Client: The target is a DksA C4-type domain-containing protein from Bacillaceae.

Its sequence is: MNSTVEKLYTELRLTQIELATTLRVKRDSKINKYIEEELKDVEETMQKLESGNFGMCEMSGELLPFDLLEMIPTIRTKSDINSIQSYYRKSIH

The starting design, an 88-residue minibinder, is: PSVVEEMRGRYEYAVSLLETARSKAKDPKDIEYIERVISILKSVGEERLKEAAAQEEISEEDVAGILKMFFRFAWLGKTLISDIEAQN

Backbone model:
Amino acid sequence: MNSTVEKLYTELRLTQIELATTLRVKRDSKINKYIEEELKDVEETMQKLESGNFGMCEMSGELLPFDLLEMIPTIRTKSDINSIQSYYRKSIH
Amino acid sequence: PSVVEEMRGRYEYAVSLLETARSKAKDPKDIEYIERVISILKSVGEERLKEAAAQEEISEEDVAGILKMFFRFAWLGKTLISDIEAQN
């Protein structure tokens, strides 16, 4: 049994439920189209996990900080990139 | 509520998840890591929300990018809570 894949799928499922609930309850929210886009990405990733097509980051007994942080979407402003890289370069491990 | 106010809601949710993970963590290495993650999110998130609030018309690309970041930190927070509860 691959508990790493099962755990990731469970977290995606919880995220799917949260986003779908937000869309149903806050029907007039001005950010709903962005929530819908994230929900689509979550569901696509879940489908990839179900079919075995998802590339897996190795999950050790440690928390998963850097792989998830590297998945932060492309940030267009230079100040966001610089701020993130400044904290990261300090090697606060 | 404005777009920026809605964006701040997603930011605050991500922060609350990470702070929950922080409160549950027992291993000093995990605590230090989570505190660093919170510090990064608060620094970048507050700056981006302030910049967004200063714009007359924030671009959809900027909204999407900022929200994607908040979504990813929220997912990280949920993952950390789950991992820490399994250890406890």
């Amino acid at each position: 049994m691959n508990s790493t894949v099962e755990k990731l799928y469970t977290e995606l499922r919880l995220t799917q439920i949260e986003l779908a609930t937000t869309l149903r309850v806050k029907r007039d929210s001005k950010i709903n189209k962005y929530i819908e886009e994230e929900l689509k990405d979550v569901e696509e990733t879940m489908q990839k996990l179900e079919s075995g097509n998802f590339g897996m980051c190795e999950m050790s007994g440690e928390l998963l900080p850097f792989d998830l942080l590297e998945m932060i979407p492309t940030i267009r402003t230079k100040s966001d990139i610089n701020s993130i890289q400044s904290y990261y370069r300090k090697s606060i491990h | 509520p404005s777009v920026v106010e809605e964006m701040r809601g997603r930011y605050e949710y991500a922060v609350s998840l990470l702070e929950t993970a922080r409160s549950k963590a027992k291993d000093p290495k995990d605590i230090e890591y989570i505190e660093r993650v919170i510090s990064i999110l608060k620094s970048v998130g507050e700056e981006r929300l302030k910049e967004a609030a200063a714009q007359e018309e924030i671009s959809e690309e900027d909204v999407a990018g900022i929200l994607k970041m908040f979504f990813r930190f929220a997912w990280l927070g949920k993952t950390l809570i789950s991992d820490i509860e399994a250890q406890n």

Where does the binder sit?

Consultant: On a largely helical site, where the target's Ile31, Tyr34 and Ile35 form a hydrophobic patch near its acidic Glu18, Glu38 and Asp41. The binder meets it with helices 1 and 3. All structures and effects on binding here are a prediction model's presumably reasonable guesses, not measurements.

Client: The first step makes Arg10Glu in binder helix 1 and Val44Ile in helix 2. What happens?

Consultant: Arg10 forms a salt bridge with target Glu18 and rests against Ile31, while Val44 has no steady contact. The pair is a predicted loss, and the binder can no longer be placed reliably. Putting a negative charge opposite Glu18 is a plausible cause, though neither edit is tested alone.

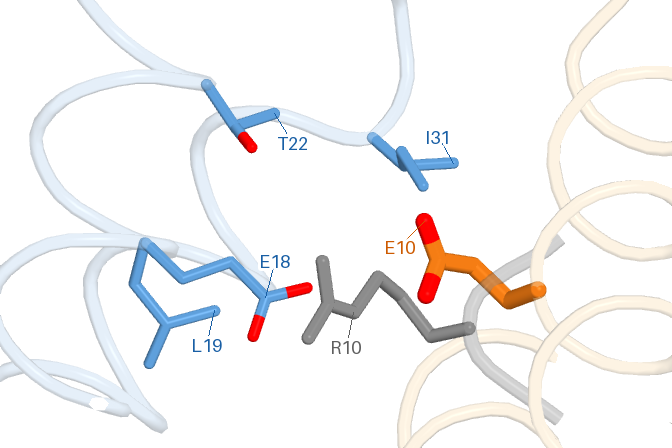
Arg10Glu is shown with the old side chain in gray, the new one in orange, and target Glu18, Leu19, Thr22 and Ile31 in blue. In every panel, a dashed line is a polar contact in that particular model; the description keeps to bonds found in a majority of the models.

Client: What about Leu67Lys with Thr79Ile, both in helix 3?

Consultant: Leu67 lies against target Ile31 and Tyr34, and Thr79 just grazes Glu11. This variant comes out far behind in the prediction, with no dependable pose. Burying lysine's charge in the hydrophobic patch is probably costly, although Thr79Ile may contribute.

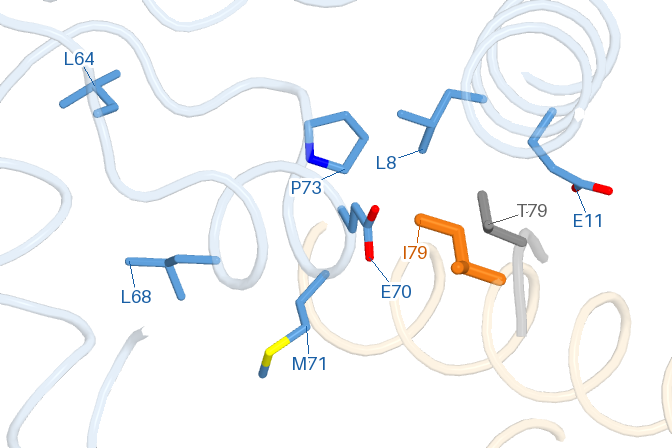
Thr79Ile is shown with target residues including Leu8, Glu11, Met71 and Pro73.

Client: And Phe71Lys alone, in helix 3?

Consultant: Phe71 nestles against target Tyr34, Ile35 and Glu38. Replacing it brings a large predicted loss and leaves the binder's placement uncertain. Lysine could in principle pair with Glu38, but that apparently cannot make up for a ring covering nonpolar surface.

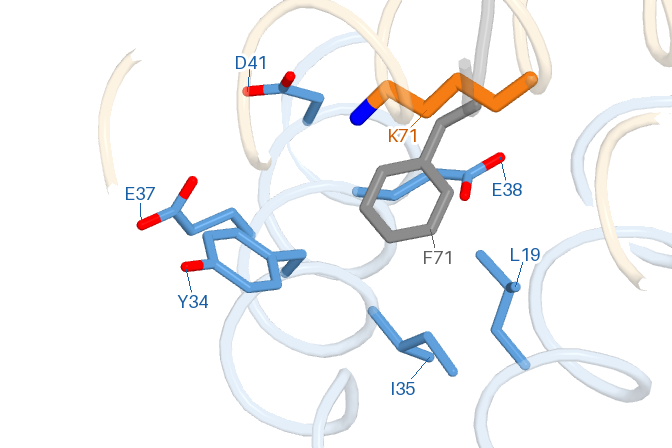
Phe71Lys appears with target residues including Tyr34, Ile35 and Glu38.

Client: How do Arg48Gln in helix 2 and Val63Phe in helix 3 fare?

Consultant: Arg48 has no lasting contact, and Val63 touches target Tyr34. Together the edits are expected to hurt. No clear pose emerges, so it is only a guess that phenylalanine is too bulky for the space beside Tyr34.

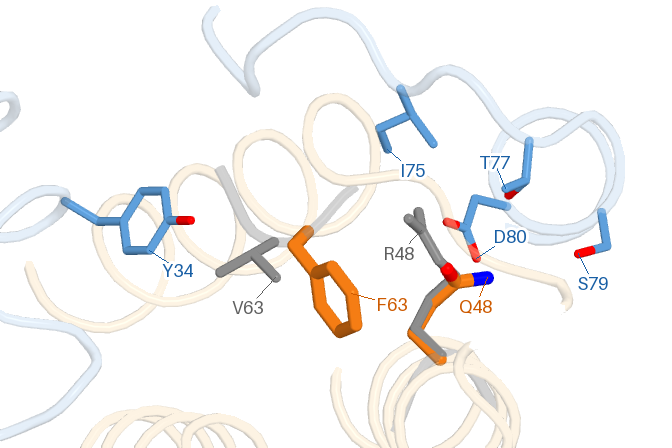
Arg48Gln and Val63Phe are laid onto the earlier design's pose, with target Tyr34, Ile75, Thr77, Ser79 and Asp80.

Client: The next step pairs Asp62Leu with Phe73Lys in helix 3.

Consultant: Asp62 makes no steady contact, while Phe73 leans on target Ile72. The prediction is essentially unchanged, so the starting sequence remains the working design. Neither new residue holds a contact, but the pose shifts, bringing binder Val44 against target Ser91 and letting binder Thr79 hydrogen-bond to target Glu11. These may offset the lost packing.

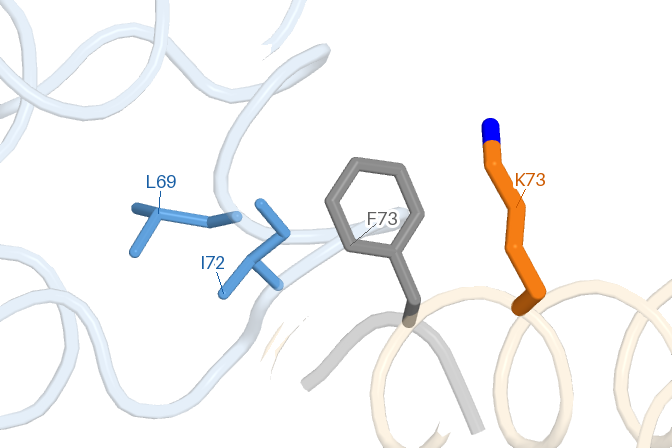
Phe73Lys is drawn with target Leu69 and Ile72.

Client: What does Leu67Arg do?

Consultant: It replaces the leucine lying on target Ile31 and Tyr34, and is expected to hurt badly. The binder finds no reliable pose. This edit comes alone and echoes the lysine variant, suggesting that the patch needs a nonpolar partner at this position.

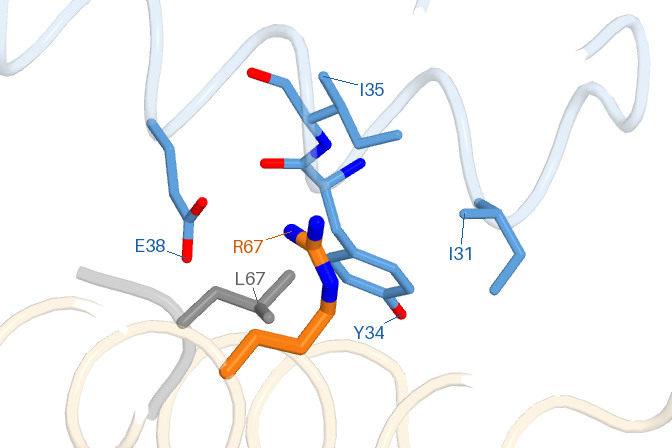
Leu67Arg is shown with target Ile31, Tyr34, Ile35 and Glu38.

Client: And Val3Ile in helix 1, with Glu61Arg in helix 3?

Consultant: Val3 touches target Lys30, and Glu61 has no regular partner. The result is a predicted gain, and both edits enter the working design. In a shifted pose, Ile3 reaches target Ile31 as well as Lys30, and binder Trp75 hydrogen-bonds to the backbone of target Met71. Arg61 makes no steady contact. Isoleucine's extra carbon may fit the target loop better, but the charge reversal could matter too.

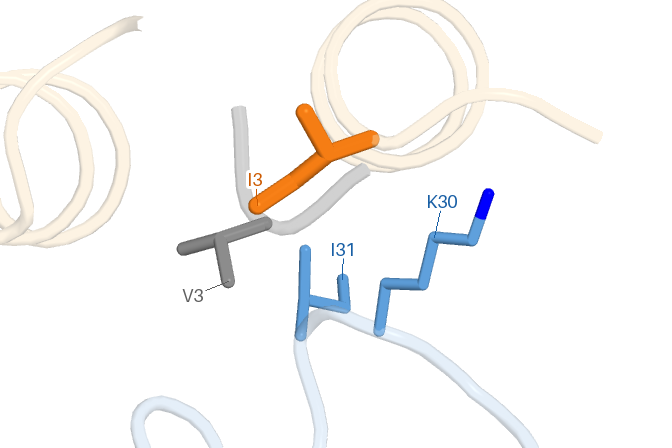
Val3Ile appears with target Lys30 and Ile31.

Client: What follows from Tyr13His in helix 1 plus Phe71Asn?

Consultant: Tyr13 rests on target Glu18, and Phe71 on Tyr34, Ile35 and Glu38. The predicted loss is large, with no trustworthy pose. Both replacements are smaller and more polar. Given the earlier lysine result, losing Phe71 could be enough to explain it.

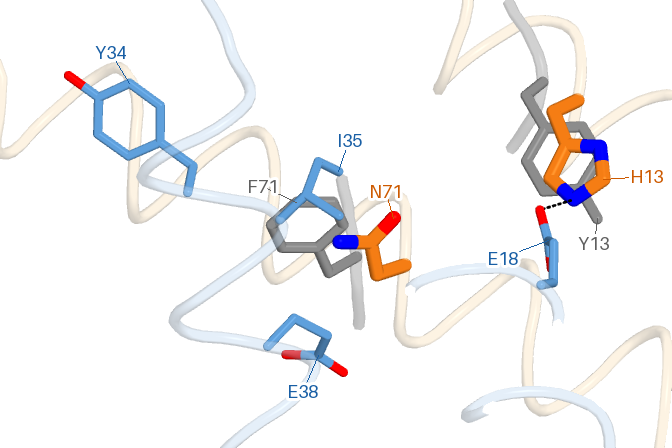
Phe71Asn and Tyr13His are drawn with target Glu18, Tyr34, Ile35 and Glu38.

Client: How about Glu6Lys in helix 1 with Phe71Met?

Consultant: Glu6 lies along the target loop, touching Ile31 and hydrogen-bonding to Ser29 and the Lys30 backbone. Phe71 still covers the hydrophobic patch. These edits come out far behind in the prediction, and the pose is unresolved. Flexible methionine may be a poor substitute for a flat ring, or lysine may disrupt the loop contacts; this step cannot separate the two.

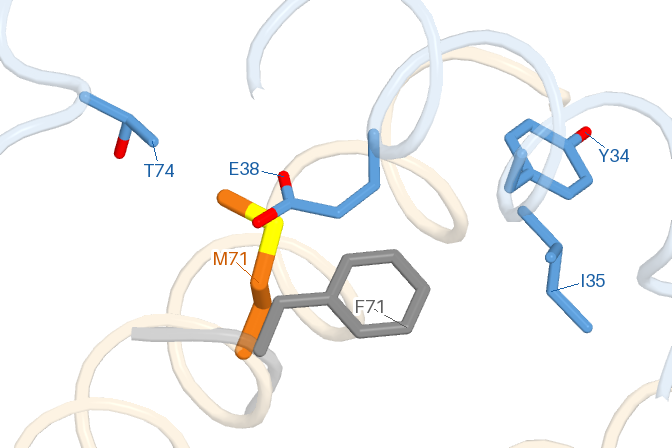
Phe71Met is laid onto the earlier design's pose, with target Tyr34, Ile35, Glu38 and Thr74.

Client: Next come Ile3Tyr and, in helix 3, Arg72Val.

Consultant: Ile3 contacts target Lys30 and Ile31. Binder Arg72 now lies against target Ile72 and Ile84 and forms a salt bridge with Asp80. The combination is expected to hurt. The pose moves, Tyr3 keeps the same partners, and Val72 touches target Ile72, Ile84 and Tyr88. The missing salt bridge or tyrosine's bulk might matter, but the contacts give no clear explanation.

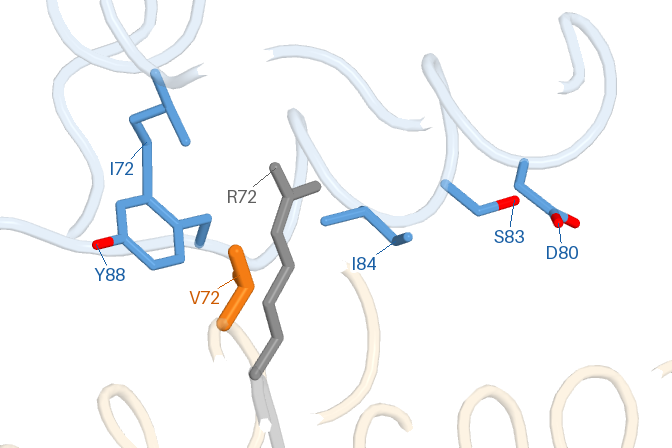
Arg72Val is shown with target Ile72, Asp80, Ser83, Ile84 and Tyr88.

Client: What of Arg61Glu with Ala64Ser, in helix 3?

Consultant: Arg61 has no steady partner, and Ala64 sits on target Tyr34. The prediction comes out about level, so neither edit is kept. Ser64 still touches Tyr34, and Glu61 brushes target Thr77. As the pose shifts, binder Thr79 gains a hydrogen bond to target Glu11, while binder Arg72 and Trp75 lose some packing. Restoring Glu61 at little apparent cost hints, without proving, that Ile3 mattered more earlier.

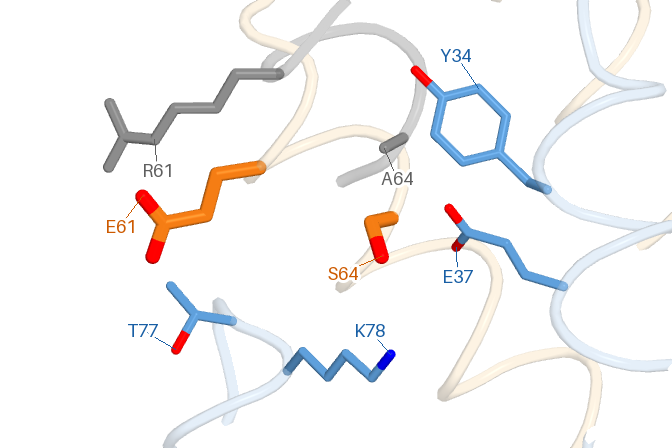
Ala64Ser and Arg61Glu appear with target Tyr34, Glu37, Thr77 and Lys78.

Client: And Lys68Ala, in the same helix?

Consultant: Lys68 paired with target Glu38 and Asp41 at the start, but has no steady contact in the working design. Alanine comes out behind in the prediction. It makes no contact either, and the pose shifts: binder Arg72 leaves target Ile84 and pairs with Glu38, while binder Thr79 hydrogen-bonds to target Glu11. Perhaps lysine's charge complements the acidic surface even without a fixed partner.

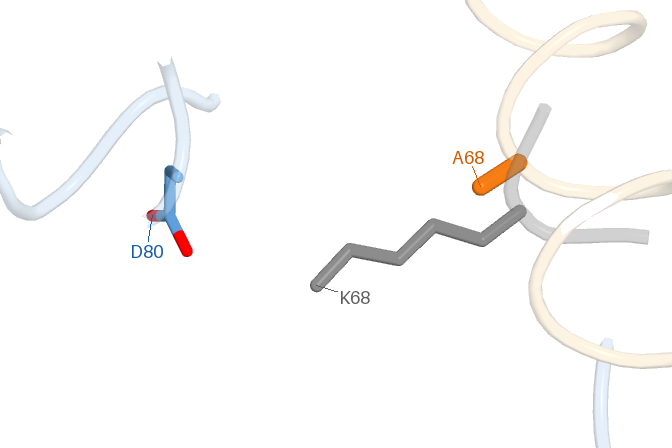
Lys68Ala is drawn with target Asp80.

Client: What does Trp75Asn do in helix 3?

Consultant: Trp75 spreads over target Glu11, Leu12, Thr15, Ile72 and Pro73, and hydrogen-bonds to the Met71 backbone. This step is a predicted loss. Asn75 offers only a hydrogen bond to Thr15, while binder Arg72 trades target Ile84 for polar contacts with Glu38 and Thr74. A small amide probably leaves too much nonpolar surface uncovered.

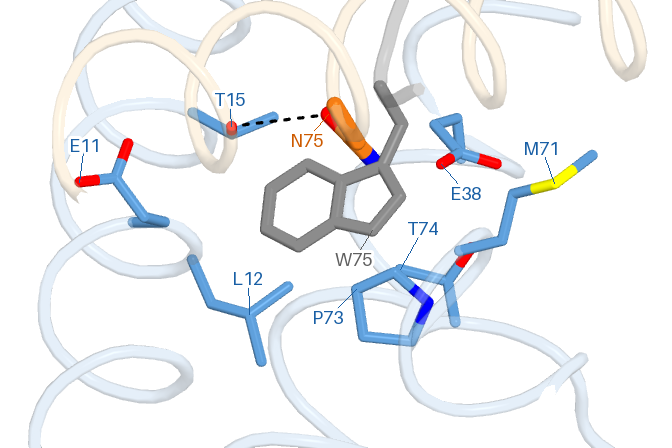
Trp75Asn is shown with target residues including Glu11, Leu12, Thr15, Met71 and Pro73.

Client: And Trp75Phe?

Consultant: It replaces the same tryptophan, with its broad packing and backbone hydrogen bond. Phenylalanine comes out ahead in the prediction and joins the working design. It settles against target Leu8, Glu11, Leu12 and Pro73. Taken with asparagine, this suggests that the spot rewards a well-fitting hydrophobic ring and that the hydrogen bond is dispensable.

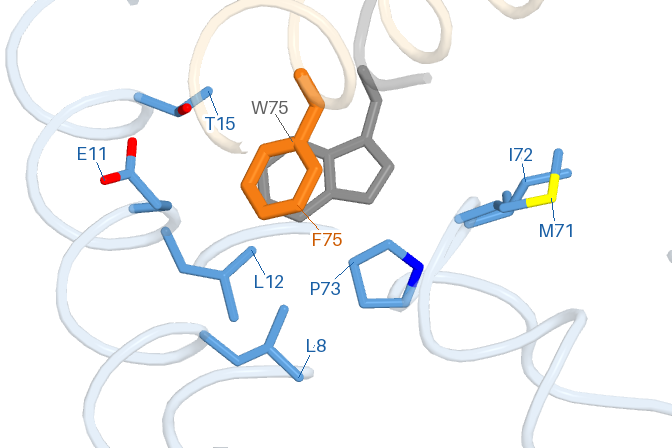
Trp75Phe appears with target residues including Leu8, Glu11, Leu12 and Pro73.

Client: How do Met7Tyr and Arg10Trp fare in helix 1?

Consultant: Met7 skims target Ile31, while Arg10 lies against it and pairs with Glu18. The edits are expected to hurt considerably. In the altered pose, Tyr7 has no steady contact, Trp10 retains only Ile31, and binder Ile3 slips from target Lys30 to Ile31. Both variants that replace Arg10 fall behind, pointing to its salt bridge, though each carries another edit.

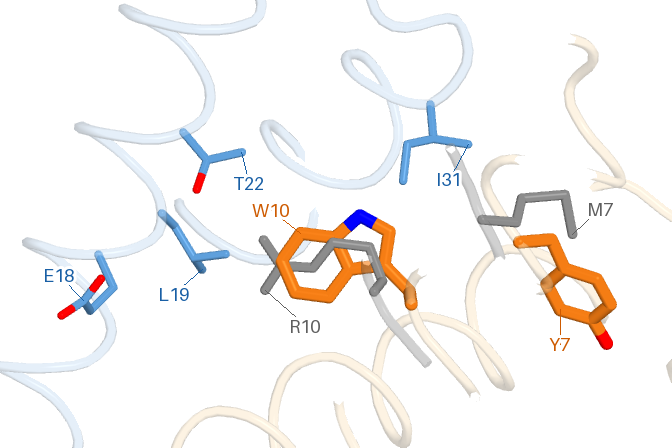
Arg10Trp and Met7Tyr are drawn with target Glu18, Leu19, Thr22 and Ile31.

Client: What about Lys68Leu with Lys78His, in helix 3?

Consultant: In the current working design, Lys68 again bridges to target Glu38 and Asp41. Lys78 pairs with target Glu18 and hydrogen-bonds to Thr15. A large predicted loss follows. Leu68 only grazes Glu38, and His78 makes faint contact with target Glu11, Leu14 and Thr15. The likely cause is the loss of salt bridges, which neither leucine nor a shorter, mostly neutral histidine replaces.

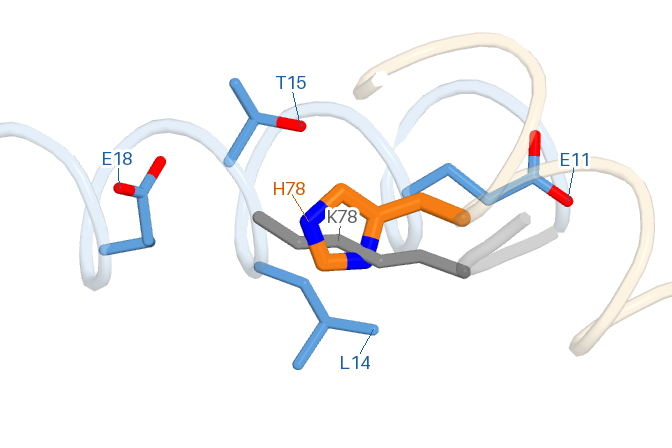
Lys78His is shown with target Glu11, Leu14, Thr15 and Glu18.

Client: And Val44Thr with Asp62His?

Consultant: Val44 now touches target Ser91 from helix 2, while Asp62 remains without a partner. There is no appreciable predicted change, and the working design stays. Neither new residue holds a contact, so the one with Ser91 seems to count for little.

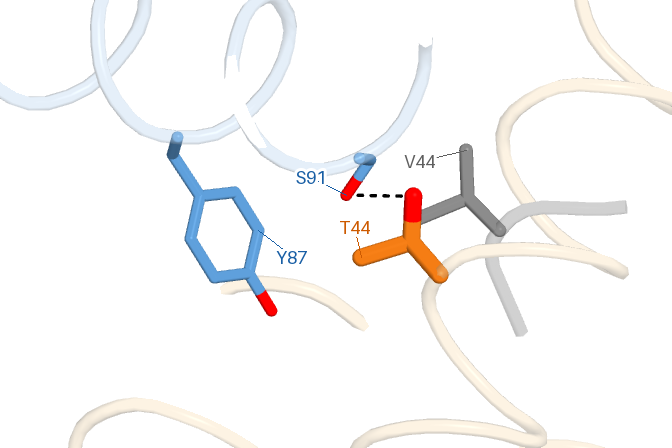
Val44Thr appears with target Tyr87 and Ser91.

Client: What happens with Met7Ile alone?

Consultant: Met7 has only a glancing contact with target Ile31. The prediction is roughly a tie, and the edit is not carried forward. Ile7 touches Ile31 just as lightly. The pose shifts, with binder Arg72 gaining a salt bridge to target Glu38 as binder Arg72, Phe73 and Phe75 shed some packing, changes that may cancel out.

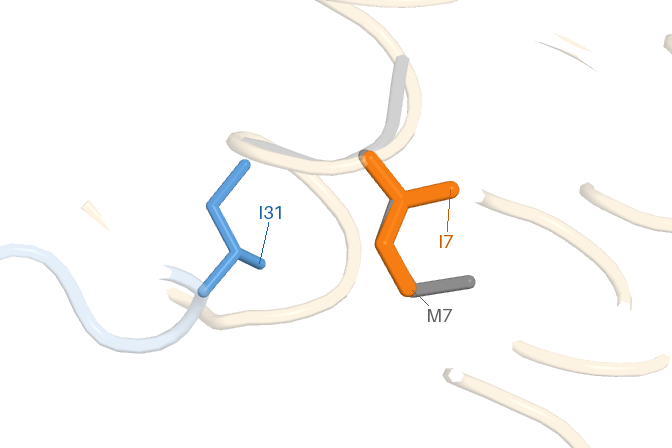
Met7Ile is shown with target Ile31, with the old binder laid onto the new pose.

Client: How about Arg72Asp and Leu76Tyr in helix 3?

Consultant: Binder Arg72 rests on target Ile72 and Ile84, and Leu76 currently has no steady contact. This pair is expected to help, and both edits are kept. Tyr76 reaches target Met71, binder Ile3 regains target Ile31, and binder Lys68 adds a hydrogen bond to target Thr74. Asp72 still touches target Ile72 but sits near the like-charged Glu38, which is normally unfavorable. The added contacts may outweigh that repulsion, but neither edit can be credited alone.

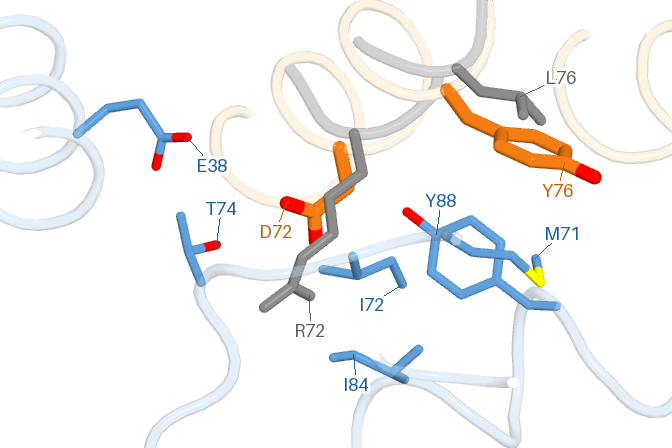
Arg72Asp and Leu76Tyr are drawn with target Glu38, Met71, Ile72, Thr74, Ile84 and Tyr88.

Client: Which design is best overall?

Consultant: The one carrying Val3Ile, Glu61Arg, Arg72Asp, Trp75Phe and Leu76Tyr. It comes out far ahead of the start in the prediction, with a confidently modelled interface.

Its sequence is: PSIVEEMRGRYEYAVSLLETARSKAKDPKDIEYIERVISILKSVGEERLKEAAAQEEISERDVAGILKMFFDFAFYGKTLISDIEAQN

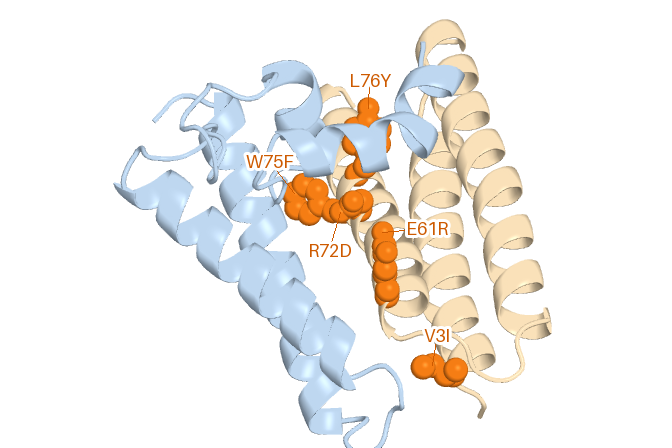
The whole final complex is shown with the target in pale blue, the binder in pale orange, and the side chains that differ from the start as orange spheres.

Client: So what does this target want from a binder?

Consultant: The predictions favor a hydrophobic face on helix 3, with Leu67 and Phe71 covering the target's Ile31, Tyr34 and Ile35 patch, and small residues at binder positions 63 and 64. At position 75 they prefer phenylalanine to tryptophan, and either ring to asparagine. Tyr76 against target Met71 is supported only in combination with Asp72.

Around that core they favor positive side chains facing the target's acids: Arg10 and Lys78 toward Glu18, and Lys68 toward Glu38 and Asp41. Along the target loop from Ser29 to Ile31, they favor a branched nonpolar Ile3 and a hydrogen-bonding Glu6, though much of this evidence comes from paired edits. Binder positions 44, 61, 62 and 73 look more tolerant. The changes to avoid, by these predictions, are charged or polar residues at 67 and 71, a small polar one at 75, and removal of the positive charges that face the target's acidic residues.